The target is a cystatin-like protein from the frog Pelobates, and its binding site poses a mixed chemical problem. One helix offers a greasy strip, F4, F5, Y8, I12 and V15. Beyond it lies a loop rich in positive charge, with R24, K25 and R27, and then a patch where H32 and R71 sit near V73, M77 and W120. A binder must bury oil along one stretch and satisfy polar groups along another.

The binder is a small bundle of three helices. Everything below, structures and outcomes alike, comes from computation: plausible predictions that no experiment has checked.

Target sequence: MDTFFKVYLIAILAVLAQCQMTERKGRPGGWHDVKVDDEGVQKVLQFAVTEHNQESNGEFMKVNRIVTARRQVVAGMKYNLKVDVSIYNCQISDTENCQNPENSNQQKKRCTFEVITVPWMNTTEVKRKRCYDRI
Starting binder sequence: NNKEKRIFKQVIKFLEKIAKLLKKLIKIMNNPEMSPKEVDEAASLMDQIAKVVSEIEKYLKENGVKDDDIKEIMDIVRETIPKALQ

## Variant 1: L85I

Q: Does L85I, near the end of the starting binder's helix 3, reduce binding to the target?

A: No, binding is predicted to hold, and the starting design remains the running best. L85 rests against the target's A75 and W120, and its backbone hydrogen-bonds with R24. I85 keeps only W120. Isoleucine is about as greasy as leucine, which may be why the swap is tolerated.

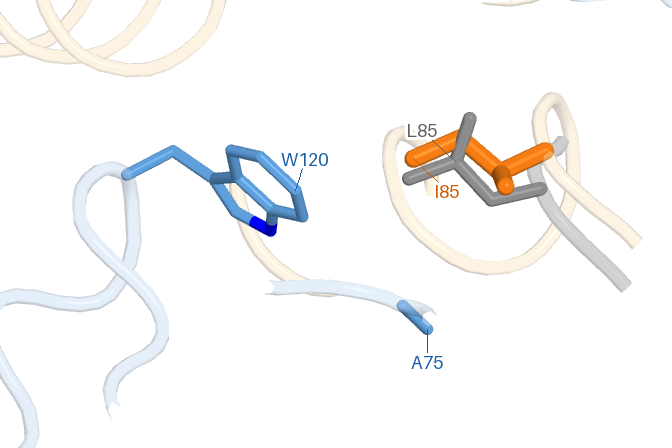
L85I beside the target's A75 and W120, with the old side chain in gray, the new one in orange and the target's residues in blue. Here and below, any dashes link polar atoms that lie close in one sampled model; the discussion ignores those that don't recur across predictions.

## Variant 2: F8L/P36G/I76L

Q: With F8L/P36G/I76L, is binding to the target tightened or loosened?

A: Tightened, according to the prediction, so all three replacements carry forward. In helix 1, F8 touches Y8 and A11 of the target; L8 touches F5 and Y8. In helix 3, position 76 moves from L9 and I12 to L13. G36, at helix 2, has only slight contact with H32, as P36 did. V39 also gains V73 and M77. The three arrive together, so the gain can't be assigned to any one.

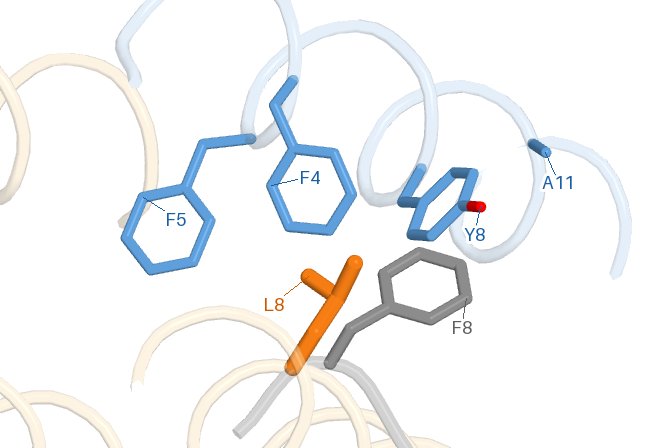
F8L beside the target's F4, F5, Y8 and A11.

## Variant 3: L85P

Q: Assume L85P were introduced into the running best. Is binding to the target predicted to drop?

A: Yes, predicted to drop, and L85 stays. In the running best, L85 lies against the target's W120. P85 loses that contact and has only a faint one with E23. The likely cost is greasy surface no longer covering the tryptophan, which I85 did still cover.

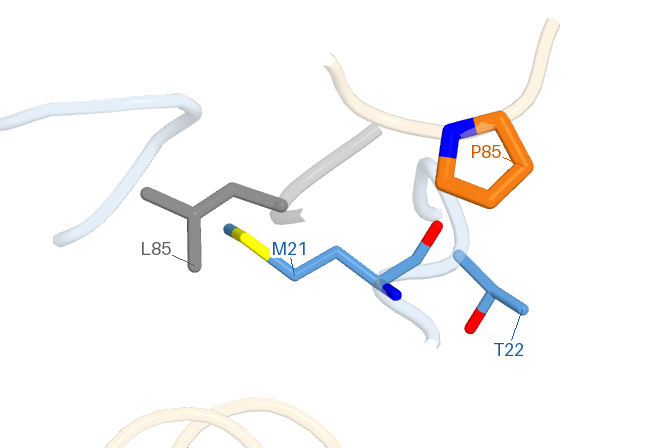
L85P near the target's M21 and T22, with the old binder laid onto the new pose.

## Variant 4: A43S

Q: Does A43S, in helix 2, reduce binding to the target?

A: No, binding is expected to hold, and the running best is unchanged. A43 sits at the edge of the target's R71 and M77, touching both lightly, and S43 does the same. Serine is nearly as small as alanine, so it probably fits the same space.

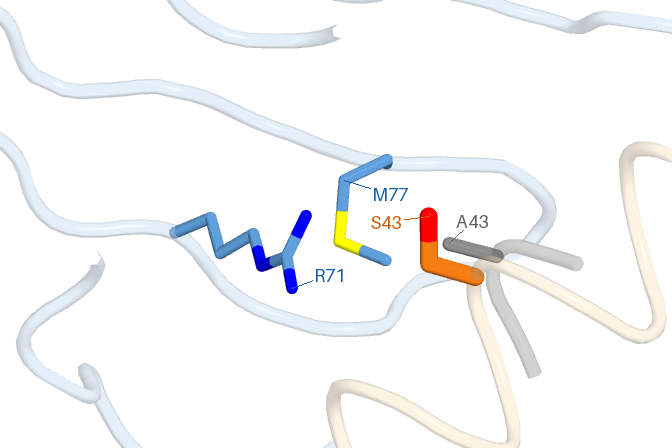
A43S beside the target's R71 and M77.

## Variant 5: V11I/V39Q/Q86F

Q: With V11I/V39Q/Q86F, is binding to the target tightened or loosened?

A: Loosened, the model predicts, so none is kept. In helix 2, V39 covers the target's H32, R71, V73 and M77. Q39's side chain hydrogen-bonds with H32 and the backbone of G30 and R71, but V73 and M77 are lost. I11 gives up a light touch on L9, while F86, at the chain's end, gains G26, R27, V74 and A75. Losing greasy cover at position 39 may matter, though the mixture hides each share.

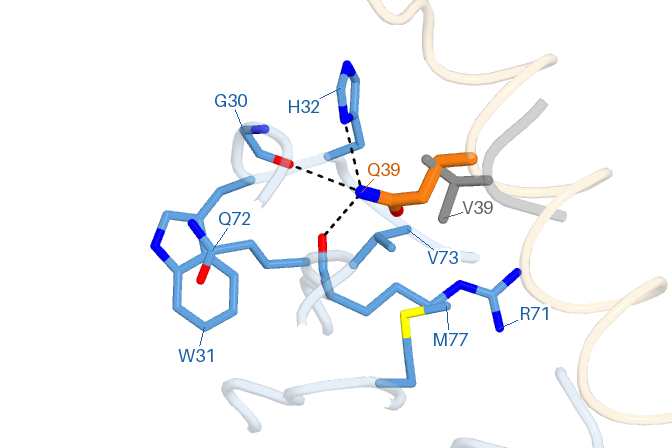
V39Q beside the target's G30, W31, H32, R71, Q72, V73 and M77.

## Variant 6: V11E/V39I/L76H

Q: Assume V11E/V39I/L76H were introduced. Is binding to the target predicted to drop?

A: Yes, predicted to drop, and the running best stands. I39 keeps all four of V39's target contacts. E11 gains a hydrogen bond to Y8, and H76 touches L9 where L76 touched L13. Two polar side chains now face a mostly greasy helix, a possible cost, but the replacements aren't tested apart.

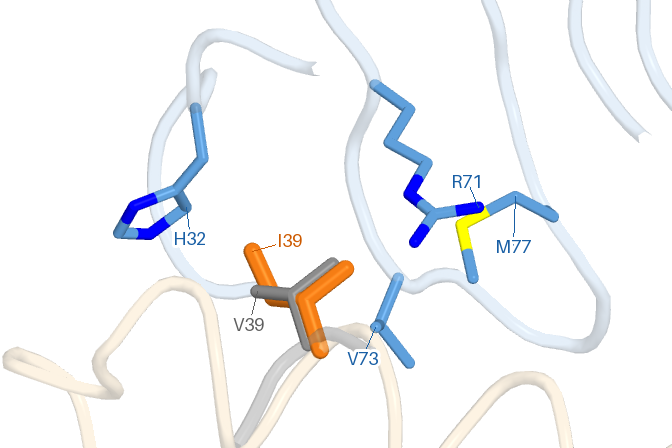
V39I beside the target's H32, R71, V73 and M77.

## Variant 7: E72Y

Q: Does E72Y, in helix 3, reduce binding to the target?

A: No, binding is predicted to stay level, and E72 remains. E72 forms a salt bridge with the target's K6. Y72 gives that up and settles on M1 and L9 instead. Greasy contact may roughly repay the lost charge pairing.

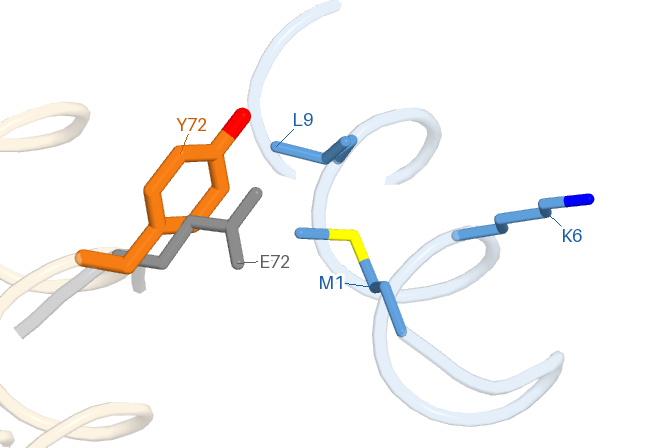
E72Y beside the target's M1, K6 and L9.

## Variant 8: V39E/D40E/I49V

Q: With V39E/D40E/I49V, all in helix 2, is binding to the target tightened or loosened?

A: Loosened, by the model's estimate, and the running best is kept. V39 again loses the target's V73 and M77, though E39 gains a salt bridge with R71. D40 had held that salt bridge; E40 only grazes the arginine. V49 still meets W120. The charge pairing has effectively changed places while greasy contact is lost, which may explain the drop, with no single replacement to blame.

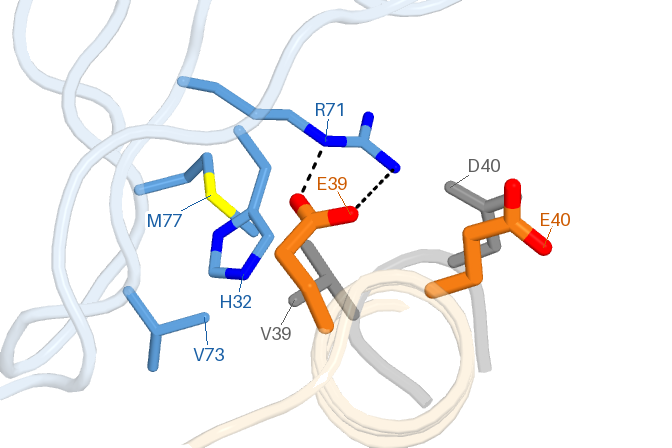
V39E and D40E beside the target's H32, R71, V73 and M77.

## Variant 9: M29L/M46Y/L85F

Q: Assume M29L/M46Y/L85F were introduced. Is binding to the target predicted to drop?

A: Yes, and by a large margin, so all three are set aside. The contacts don't show why. L29 keeps M29's contact with the target's V73, and F85 keeps W120 and adds A75. In helix 2, Y46 keeps G76, M77, P119 and W120, and gains V73 plus hydrogen bonds to the backbone of V74 and G76. One loss stands out: neighboring I49 no longer meets W120.

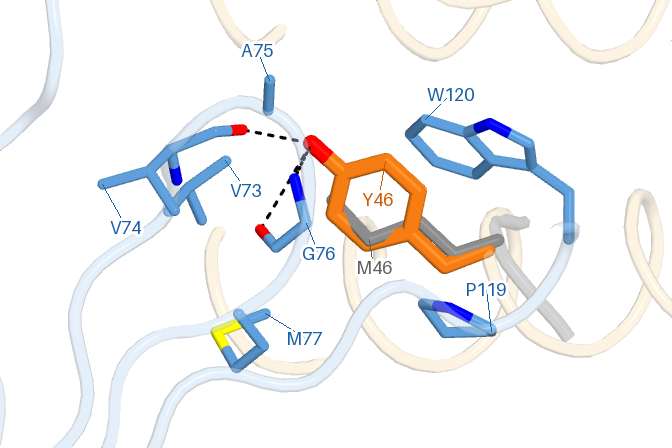
M46Y beside the target's V73, V74, A75, G76, M77, P119 and W120.

## Variant 10: N30L/V65T/L76I

Q: Does N30L/V65T/L76I reduce binding to the target?

A: No, binding is predicted to hold, and the running best doesn't change. At the end of helix 1, N30 only brushes the target's T22, while L30 lies on R24. Position 65 touches nothing on the target either way. I76 trades L13 for L9, one greasy partner for another, which may be why little changes there.

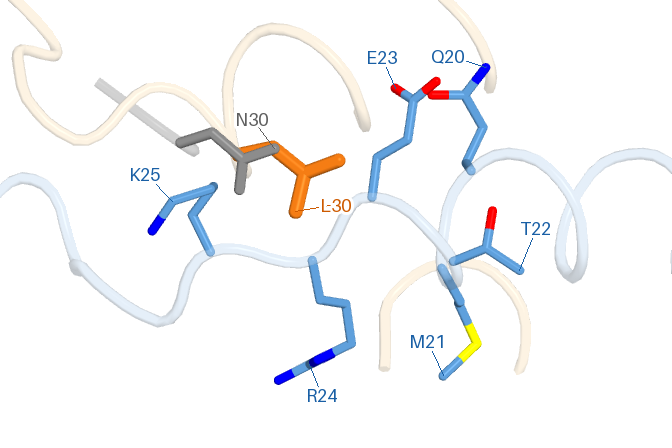
N30L near the target's Q20, M21, T22, E23, R24 and K25.

## Variant 11: K5M/L8F/A19L

Q: With K5M/L8F/A19L, all in helix 1, is binding to the target tightened or loosened?

A: Seemingly neither, so the running best stays. F8 touches the target's V7 and Y8, where L8 touched F5 and Y8. L19 reaches Q18, while A19 only grazed C19. Position 5 has no steady contact before or after. Both leucine and phenylalanine can cover a greasy helix, a likely reason position 8 accepts either.

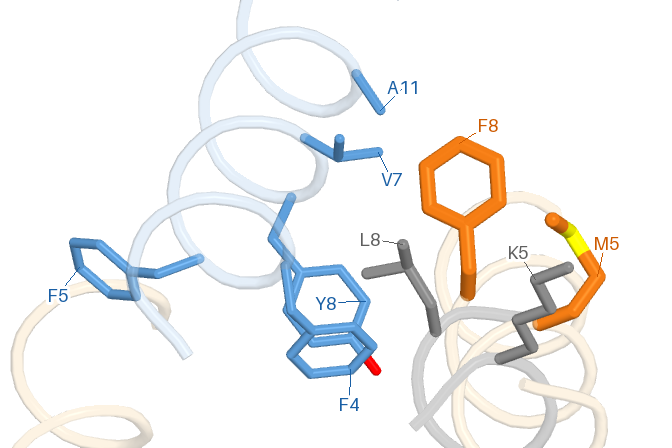
L8F and K5M near the target's F4, F5, V7, Y8 and A11.

## Variant 12: K5I/M46Y/E72D

Q: Assume K5I/M46Y/E72D were introduced. Is binding to the target predicted to drop?

A: Yes, a large drop is predicted, and M46 survives again. Y46 keeps all four of M46's target contacts and adds hydrogen bonds to the backbone of V74 and G76, yet I49 once more loses W120. D72 gives up the salt bridge with K6 and touches F5; I5 contacts nothing. Tyrosine's rigid bulk may crowd this spot, but M46Y is never tried alone.

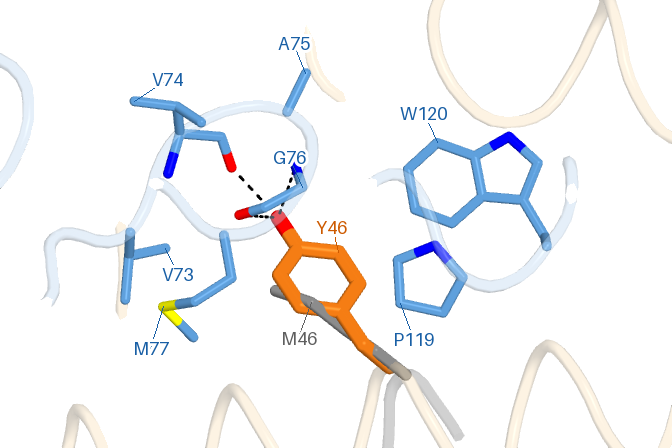
M46Y, here with K5I and E72D, beside the target's V73, V74, A75, G76, M77, P119 and W120.

## Variant 13: A50G

Q: Does A50G, in helix 2, reduce binding to the target?

A: No, binding is expected to hold, and A50 is retained. A50 rests on the target's P119 and W120, and G50 only skims them. Alanine's side chain is a single methyl group, so there is probably little to lose.

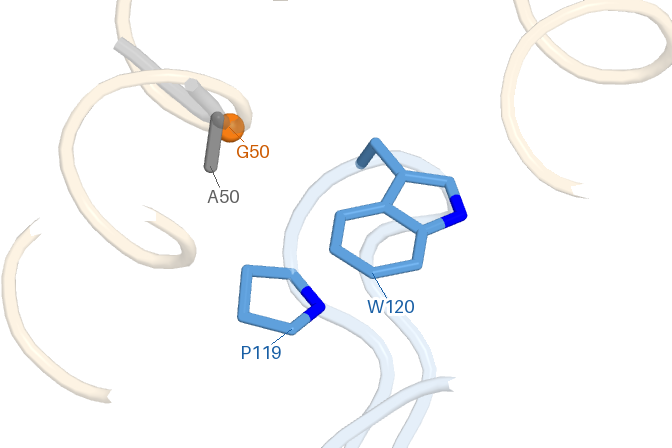
A50G beside the target's P119 and W120.

## Variant 14: E4F/I12W/I73F

Q: With E4F/I12W/I73F, is binding to the target tightened or loosened?

A: Neither, as far as the model can tell, and the running best is unchanged. In helix 1, F4 of the binder spreads from the target's F4 onto F5 and Y8 as well. W12 keeps its contact with I12. In helix 3, F73 holds L9 but lets go of F5. Added aromatic surface suits this greasy region without any predicted gain.

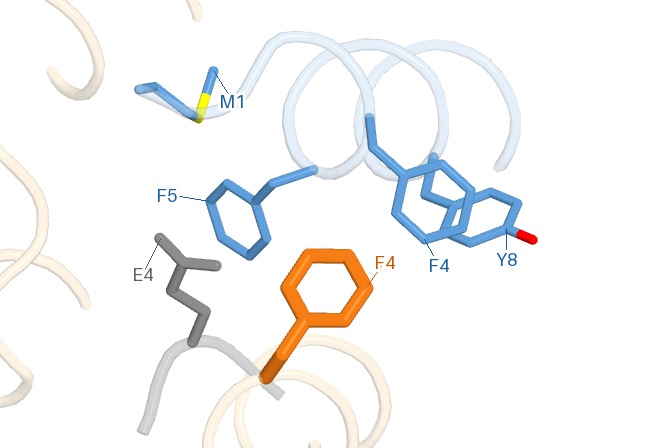
E4F beside the target's M1, F4, F5 and Y8.

## Variant 15: A19Y/A50Y/T80I

Q: Assume A19Y/A50Y/T80I were introduced. Is binding to the target predicted to drop?

A: Yes, predicted to drop a long way, and none is adopted. Y19 touches the target's C19 more fully than A19 did. Y50 keeps P119 but swaps W120 for N122. In helix 3, I80 loses T80's contacts with L16 and A17. Tyrosine's bulk at position 50 may push against the close fit there, though the three replacements can't be separated.

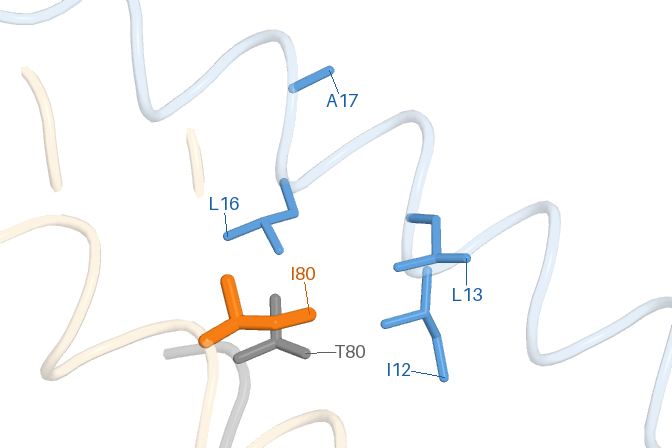
T80I near the target's I12, L13, L16 and A17.

## Variant 16: P82T

Q: Does P82T, in helix 3, reduce binding to the target?

A: No, it is predicted to increase it, and T82 joins the running best. P82 barely meets the target's W120, whereas T82 hydrogen-bonds with it. Threonine brings a hydroxyl group that proline lacks, the likely source of the gain. This replacement is made alone, so the predicted improvement belongs to it.

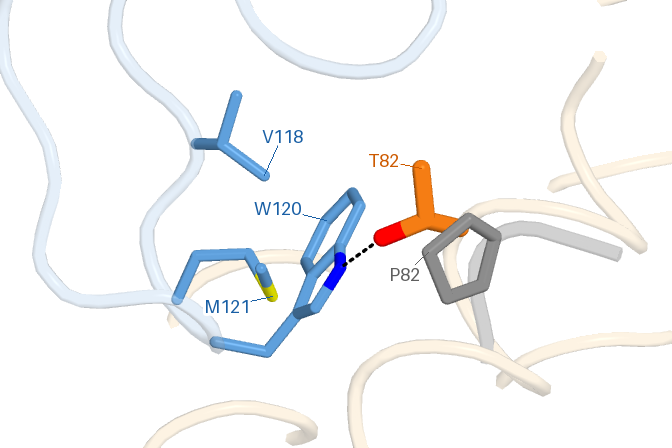
P82T beside the target's V118, W120 and M121.

## The overall best

The last running best is the overall best. It carries F8L, P36G, I76L and P82T, and is predicted to bind far better than the starting design.

Final binder sequence: NNKEKRILKQVIKFLEKIAKLLKKLIKIMNNPEMSGKEVDEAASLMDQIAKVVSEIEKYLKENGVKDDDIKEIMDLVRETITKALQ

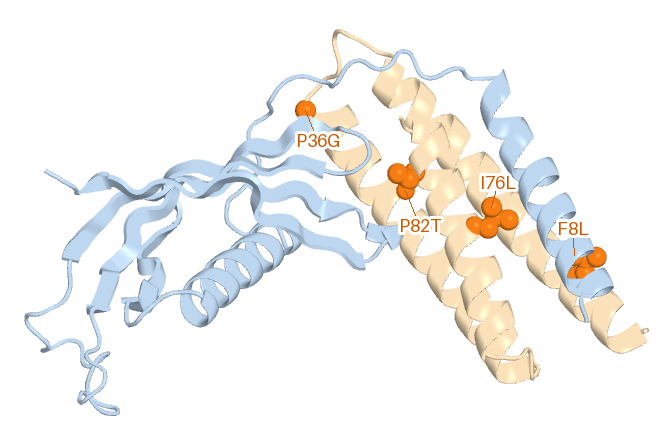
The whole final complex, with the target in pale blue, the binder in pale orange and the side chains that differ from the start as orange spheres.

## What this target wants from a binder

Along the target's first helix, the predictions favor greasy side chains at binder positions 8, 12, 15, 73 and 76. Leucine or phenylalanine serves at 8, and leucine or isoleucine at 76; histidine at 76 appears only in a weaker combination.

Around W120, they favor a snug, mostly greasy surface: M46, I49, A50, I81 and L85. Position 85 accepts isoleucine but not proline. Position 50 tolerates glycine, while tyrosine there appears only in a much weaker combination. Tyrosine at 46 is best avoided: both combinations containing it fall far, despite its extra hydrogen bonds. T82 adds a well-placed polar contact.

Near R71, V39 supplies greasy cover and D40 a salt bridge. Glutamine and glutamate at 39 occur only in weaker combinations, but so does isoleucine, so that lesson stays tentative. By the charged loop, N30 can hydrogen-bond with R24, though leucine is tolerated in company. The broad lesson is to keep the greasy cover intact and add polar groups only where they find a partner.